# Reading a nanobody interface, side chain by side chain

The starting design is a nanobody (VHH) set against a largely helical tetratricopeptide repeat protein from Nitrospira.

Target: MSVGSTGESVRPSPLPKEDWLVRLARLQALLTACPSDLLSRCELAALLETMDMYEEALIHWKVVIDLDANHLNAREGVVRCHQKTGLYPRSAG

Starting design: QVQLVETGGGLVQPGGSLRLSCAASGFTFSSSNMGWARQVPGKGLEWVSYISYSGRTRYQDSVKGRFTISRDNAKSTVYLQMNSLKPEDTAVYYCATLQRTPGGLLLRISWGQGTQVTVSS

The two are predicted to dock like this:
Amino acid sequence: MSVGSTGESVRPSPLPKEDWLVRLARLQALLTACPSDLLSRCELAALLETMDMYEEALIHWKVVIDLDANHLNAREGVVRCHQKTGLYPRSAG
Amino acid sequence: QVQLVETGGGLVQPGGSLRLSCAASGFTFSSSNMGWARQVPGKGLEWVSYISYSGRTRYQDSVKGRFTISRDNAKSTVYLQMNSLKPEDTAVYYCATLQRTPGGLLLRISWGQGTQVTVSS
């Protein structure tokens, strides 16, 4: 299922040694201070994807699209996250 | 209210094995993403392993091949099987789940109380 171990171009590098908990906390603090920060929101969505949290990542990619409808990376993020969440396009929750 | 209770910690020799369990209550476990983090002496909290509601798993590089996370939705329990333990695995291990903040898009991590794992010859 995961493509993270199949090639170096897909696998995010852990080499900066920043723990994903630290990255999550930092990005969320930036977004609390500035909810329209598209760069930080894209980084948060990408981080969530690397942890296979596709439903959560999708929420943030959609926020990016709400703020910039032509944002290519966010449109691609929505497609990836829908593919990963399967035949039920919304979680039942 | 979210409650996470870890068990299974203890003292073990290098190369040994332990299995941690985390009993969860106060939320819909079967639709929740779960994980383990650890507090290594003298260092900050670091993630160890993660399992999504659909069963997808991730591991910190230092534990890949040695640790296995799993879940049993019928028992609302997540497990961490730790094999080939090393002294550097010595830490307090915390079970975690991510919860969305009220009305927000951001996440809050809910933690258990932790269980001590000590790997010493």

Numbering runs sequentially along each chain, without an antibody scheme. Every structure here, and every gain, loss or tie in binding, is computed rather than measured.

The binder's CDR2 lies along the target's Thr50 to Glu55, while Asn33 in CDR1 hydrogen-bonds to target Glu56. CDR3 stretches across target Trp20, Gln28, Met53, Ile59 and His60, and framework residues Trp47 and Trp111 meet target Leu21. This design is the current lead as we begin.

## Mutant 1

Problem: What is your verdict on p.Tyr53Lys in CDR2: tighter, looser or the same?

Solution: The same, by prediction, so the lead stands. Tyr53 hydrogen-bonds to target Glu55 and rests against it. Lysine offers a complementary charge but finds no lasting partner, which suggests the original contact is worth little.

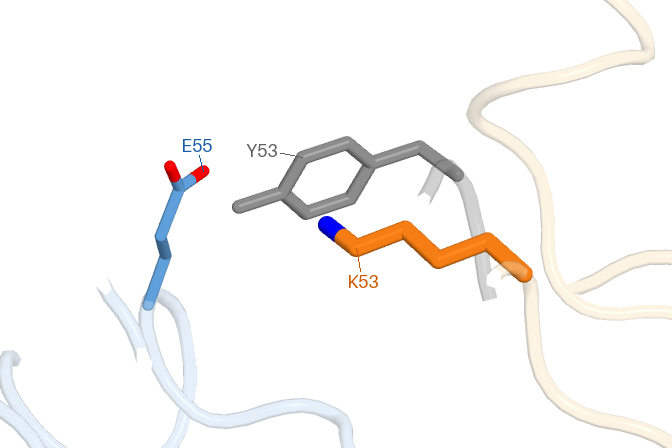
p.Tyr53Lys beside target Glu55, with the old side chain gray, the new one orange and target residues blue. Each close-up shows one of several predicted models, with close polar atoms joined by dashes; the text goes by what most predictions agree on, which may be fewer bonds.

## Mutant 2

Problem: Does the mutant with p.Tyr53Phe and p.Leu98Phe bind more tightly than the current lead?

Solution: No, predicted binding is essentially unchanged, and neither mutation is kept. Lacking the hydroxyl, Phe53 only grazes target Glu55. In CDR3, Phe98 lies against target Trp20 and Met53 just as leucine does, so this greasy patch appears to accept either side chain.

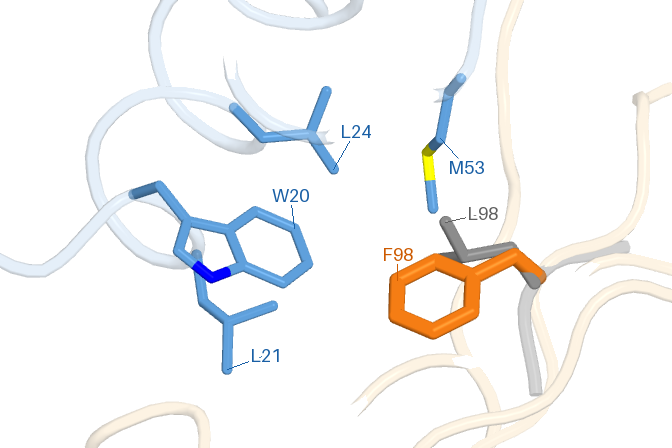
p.Leu98Phe with target Trp20, Leu21, Leu24 and Met53.

## Mutant 3

Problem: Which way do p.Tyr50Ala and p.Arg56Trp, both in CDR2, shift affinity?

Solution: Downward; affinity likely drops, and the lead stays. Alanine gives up the tyrosine ring's packing on target Met51 and Met53, and tryptophan loses arginine's contact with target Asp52. The binder shifts, and a new salt bridge from its Arg100 to target Glu56 does not make up the loss. Either mutation could be responsible.

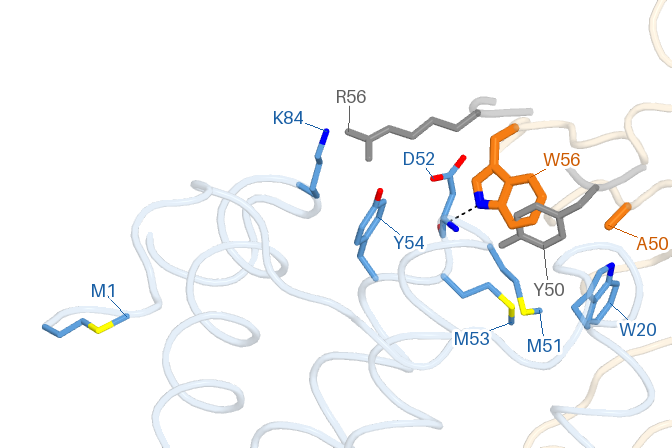
p.Tyr50Ala and p.Arg56Trp near target Met51, Asp52, Met53 and Lys84.

## Mutant 4

Problem: With p.Leu105Val and p.Leu107Trp in CDR3, does the binder become less sticky?

Solution: Yes, it is modelled as less sticky, and we drop the pair. Both positions keep their backbone hydrogen bonds, to target His60 and Gln28 respectively. The shorter Val105 no longer reaches target Ile59, while Trp107 retains target Met53 and adds Glu56. Lost packing or awkward bulk might explain the decline.

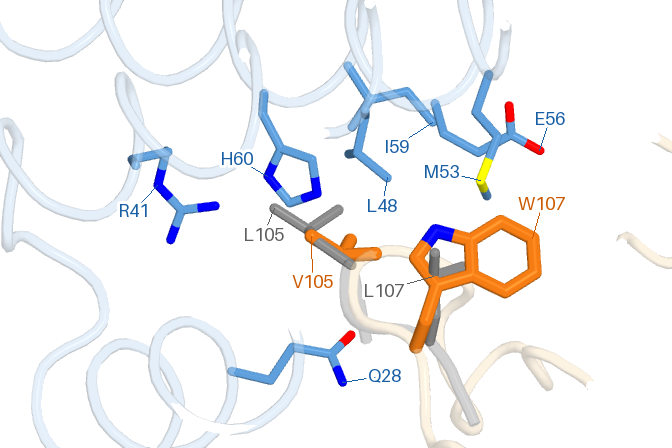
p.Leu105Val and p.Leu107Trp with target Gln28, Met53, Glu56, Ile59 and His60.

## Mutant 5

Problem: Does p.Leu98Asp give the target a stronger partner than the current lead?

Solution: No, a far weaker one is predicted, and leucine stays. Leu98 sits against target Trp20 and Met53, whereas the mutant has no dependable placement at all. Stripping water from a carboxylate to bury it among nonpolar groups is probably too costly.

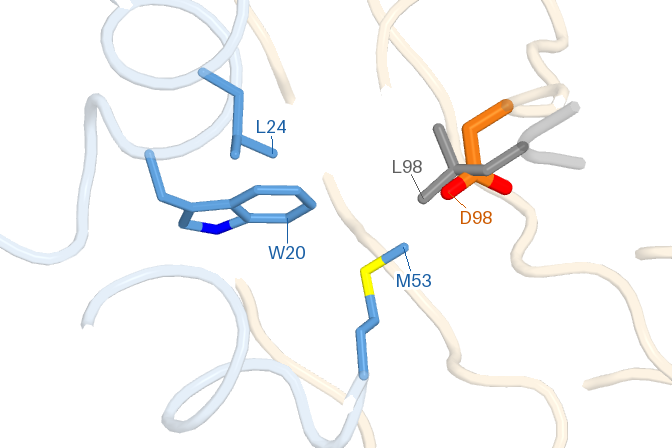
p.Leu98Asp with target Trp20, Leu24 and Met53.

## Mutant 6

Problem: Is binding tighter, looser or the same with p.Tyr53Gly and p.Arg58Val in CDR2?

Solution: The same in the model, so the lead holds. Glycine abandons target Glu55. Valine keeps Arg58's contact with target Met51 but loses Asp52 and the hydrogen bond to the Thr50 backbone. These polar contacts seem dispensable, perhaps because water can replace them.

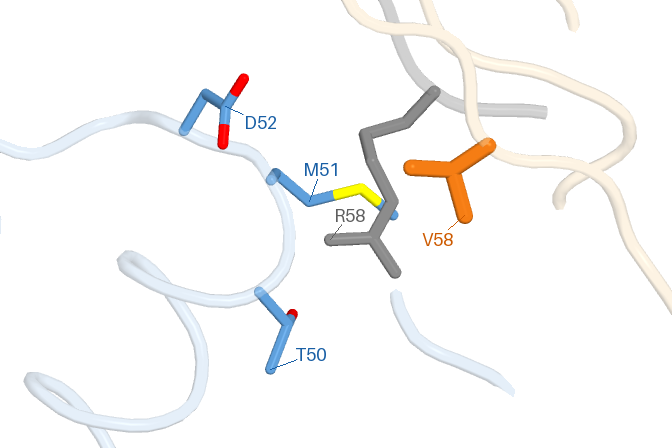
p.Arg58Val with target Thr50, Met51 and Asp52.

## Mutant 7

Problem: Does p.Leu105Ile grip the target more tightly than the current lead?

Solution: No, computed binding hardly moves, and leucine remains. Isoleucine preserves the packing on target Ile59 and the backbone bond to target His60, and now also leans on that histidine. Since it branches as valine does, branching here looks an unlikely cause of mutant 4's decline.

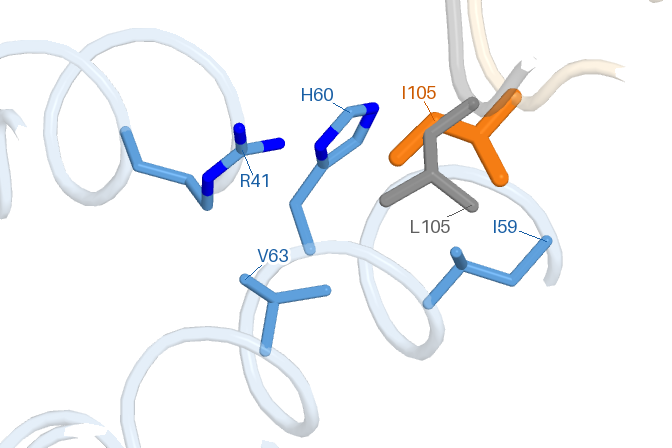
p.Leu105Ile with target Arg41, Ile59, His60 and Val63.

## Mutant 8

Problem: In which direction does p.Leu98Lys move affinity?

Solution: Sharply downward, by prediction, and it is discarded. Leucine's contacts with target Trp20 and Met53 give way to a complex that cannot be modelled with confidence. As aspartate fares similarly, the patch apparently rejects charge of either sign.

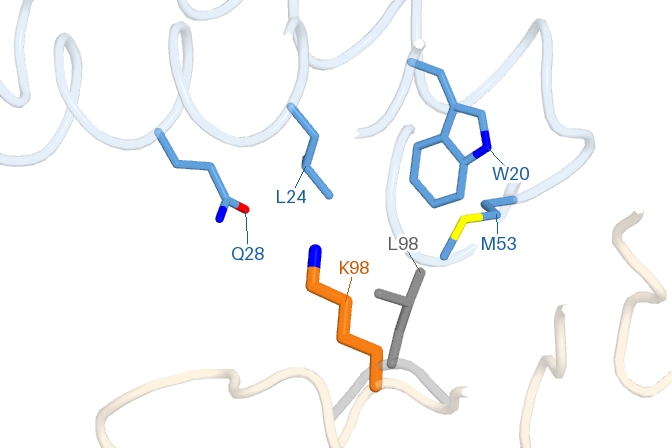
p.Leu98Lys laid onto the earlier design's pose, with target Trp20, Leu24, Gln28 and Met53.

## Mutant 9

Problem: Does p.Arg58Leu make the binder less sticky?

Solution: No, it is expected to be about equally sticky; the lead is unchanged. Leucine loses arginine's bond to the target's Thr50 backbone and only brushes Thr50 and Met51. Elsewhere, binder Ser54 gains a hydrogen bond to target Asp52, which may compensate.

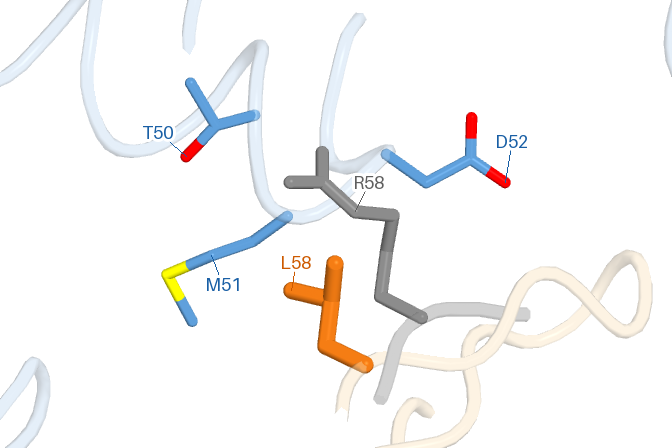
p.Arg58Leu with target Thr50, Met51 and Asp52.

## Mutant 10

Problem: Would the target find a stronger partner in p.Tyr53Trp?

Solution: No, an equivalent one by computation, so tyrosine stays. The larger ring leaves target Glu55 to lie against Asp52 and Tyr88, hydrogen-bonding to the Asp52 backbone. Binder Asn33 and Ser54 gain hydrogen bonds while Arg58 loses its own, and the exchanges seem to cancel.

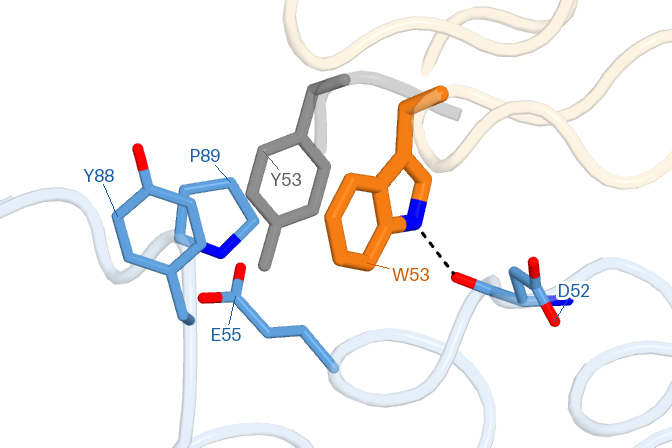
p.Tyr53Trp with target Asp52, Glu55, Tyr88 and Pro89.

## Mutant 11

Problem: How do you call p.Leu107Pro: tighter, looser or the same?

Solution: Looser, the model predicts, and it is set aside. The backbone bond to target Gln28 survives, but leucine's packing on target Met53 does not. The binder shifts, gaining contact with target Leu24 and Leu31 while its Leu98 leaves target Trp20. Proline's short, rigid ring probably both reduces coverage and distorts the loop.

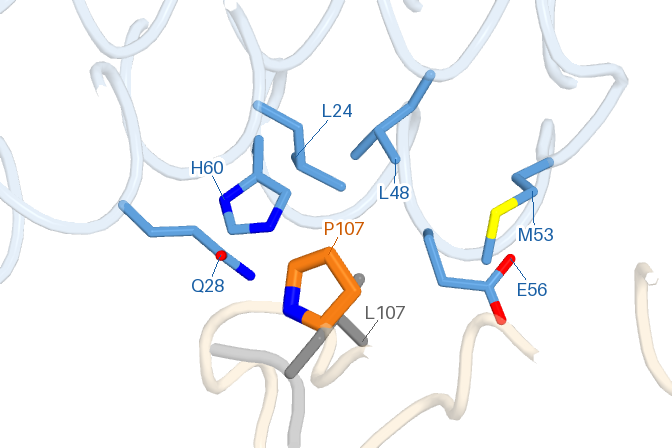
p.Leu107Pro with target Leu24, Gln28, Leu48 and Met53.

## Mutant 12

Problem: Do p.Tyr50Glu and p.Arg56Pro together tighten binding over the current lead?

Solution: No, predicted binding is weaker, and the lead stands. No reliable arrangement replaces Tyr50's contacts with target Met51 and Met53 or Arg56's with target Asp52. A charge beside the methionines may be unwelcome, or proline may strain CDR2; the pair cannot tell us which.

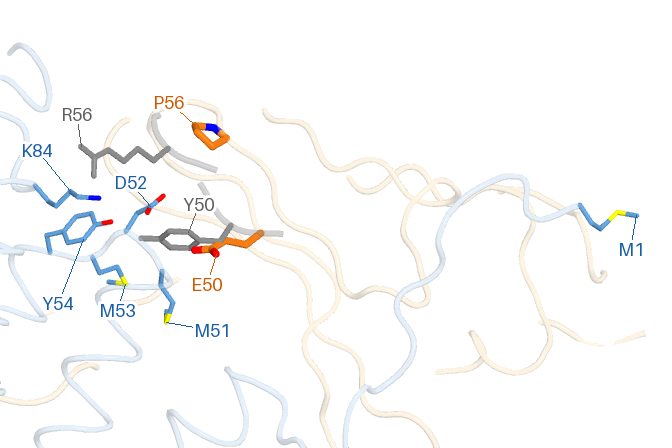
p.Tyr50Glu and p.Arg56Pro near target Met51, Asp52, Met53 and Lys84.

## Mutant 13

Problem: Which way does affinity go with p.Ser54Leu and p.Arg56Asn in CDR2?

Solution: Upward; affinity likely rises, and this becomes the current lead. Ser54 has no steady partner, whereas leucine reaches target Asp52 and Tyr88. Asparagine hydrogen-bonds to Asp52 and removes a positive charge from beside target Lys84. Binder Tyr53 also engages target Tyr88 and Arg90. Added packing and eased repulsion may both help, but neither mutation is tested alone.

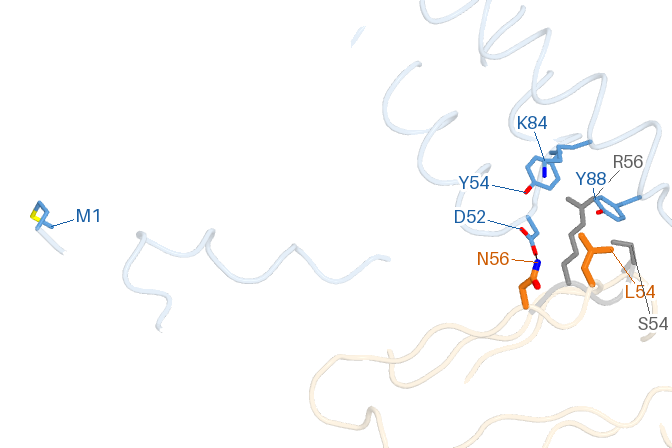
p.Ser54Leu and p.Arg56Asn with target Asp52, Lys84 and Tyr88.

## Mutant 14

Problem: Is the binder less sticky with p.Asn33Phe in CDR1?

Solution: No, it is predicted to be stickier, and it takes over as the current lead. In the previous lead, Asn33 makes only glancing contact with target Met51 and Met53. Phenylalanine settles against both and against target Trp20. Covering this nonpolar surface evidently outweighs the loss of a hydrogen bond from binder Tyr50 to the Met51 backbone.

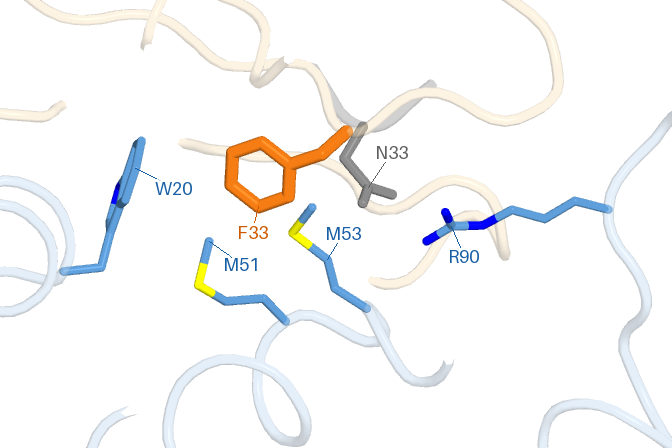
p.Asn33Phe with target Trp20, Met51 and Met53.

## Mutant 15

Problem: Does p.Leu106Phe in CDR3 offer the target a stronger partner?

Solution: Yes, a stronger one is predicted, so it is carried forward. Leucine packs only against target Gln28. The broader ring keeps that contact and extends to target Leu31, Leu44 and His60, apparently filling space that leucine leaves open.

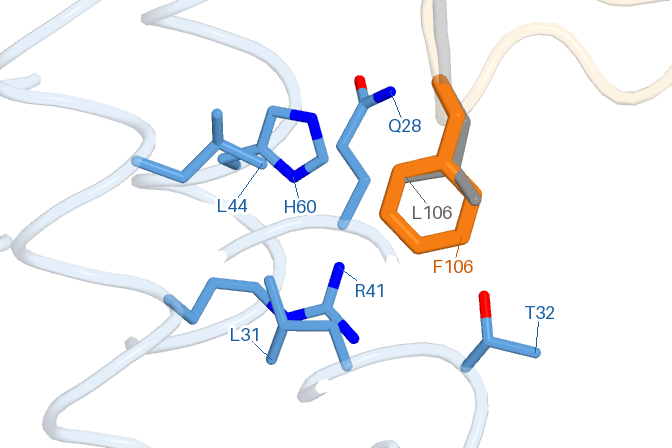
p.Leu106Phe with target Gln28, Leu31, Leu44 and His60.

## Mutant 16

Problem: What is your verdict on p.Ser52Phe in CDR2 together with p.Leu98Asn?

Solution: Far looser by prediction, so the lead is retained. In the lead, Ser52 hydrogen-bonds to target Asp52, and Leu98 now rests on target Leu24 and Met53. The mutant yields no trustworthy placement. A polar residue at 98 fits the earlier losses there, though Phe52 cannot make serine's bond and may share the blame.

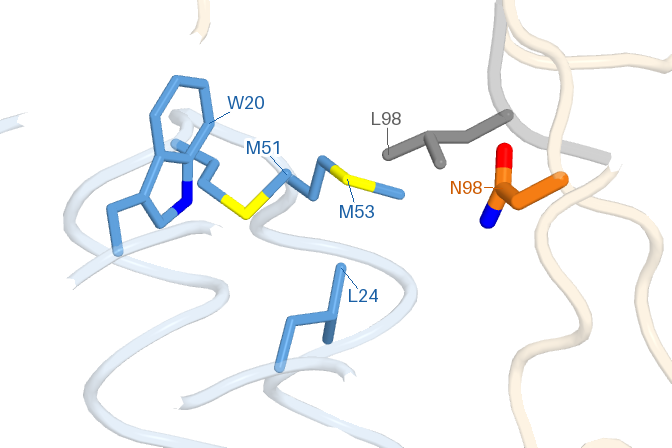
p.Leu98Asn with target Trp20, Leu24, Met51 and Met53.

## What this target wants

The best design is mutant 15, carrying p.Asn33Phe, p.Ser54Leu, p.Arg56Asn and p.Leu106Phe. It is predicted to bind far better than the start, with a confidently modelled interface.

Final design: QVQLVETGGGLVQPGGSLRLSCAASGFTFSSSFMGWARQVPGKGLEWVSYISYLGNTRYQDSVKGRFTISRDNAKSTVYLQMNSLKPEDTAVYYCATLQRTPGGLFLRISWGQGTQVTVSS

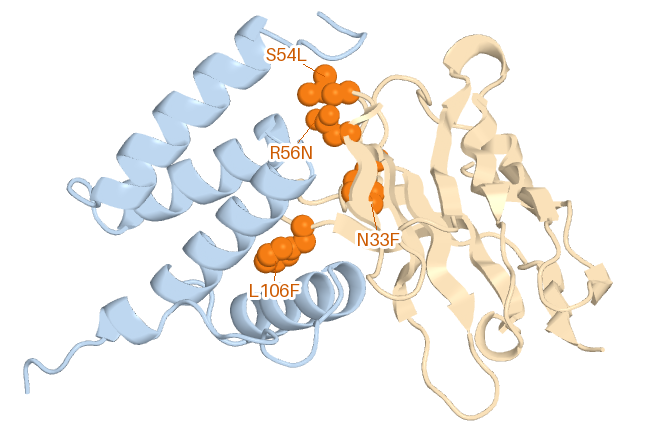
The whole final complex, with the target pale blue, the binder pale orange and side chains that differ from the start as orange spheres.

The predictions favor nonpolar cover for the target's Trp20, Leu24, Met51 and Met53: phenylalanine at binder position 33, leucine or phenylalanine at 98, leucine at 107 and probably tyrosine at 50. They also favor an aromatic ring at 106, reaching target Leu31 and Leu44, flanked by backbone hydrogen bonds from binder 105 and 107 to target His60 and Gln28. Leucine and isoleucine serve equally at 105.

Around target Asp52, the preferred arrangement is small, neutral hydrogen-bonding residues at binder 52 and 56, with leucine at 54 against target Tyr88. Binder positions 53 and 58 are permissive, at least in the starting design. The clearest things to avoid are charge at 98 and proline at 107, and the paired mutants advise caution about a polar residue at 98 or removing the ring at 50.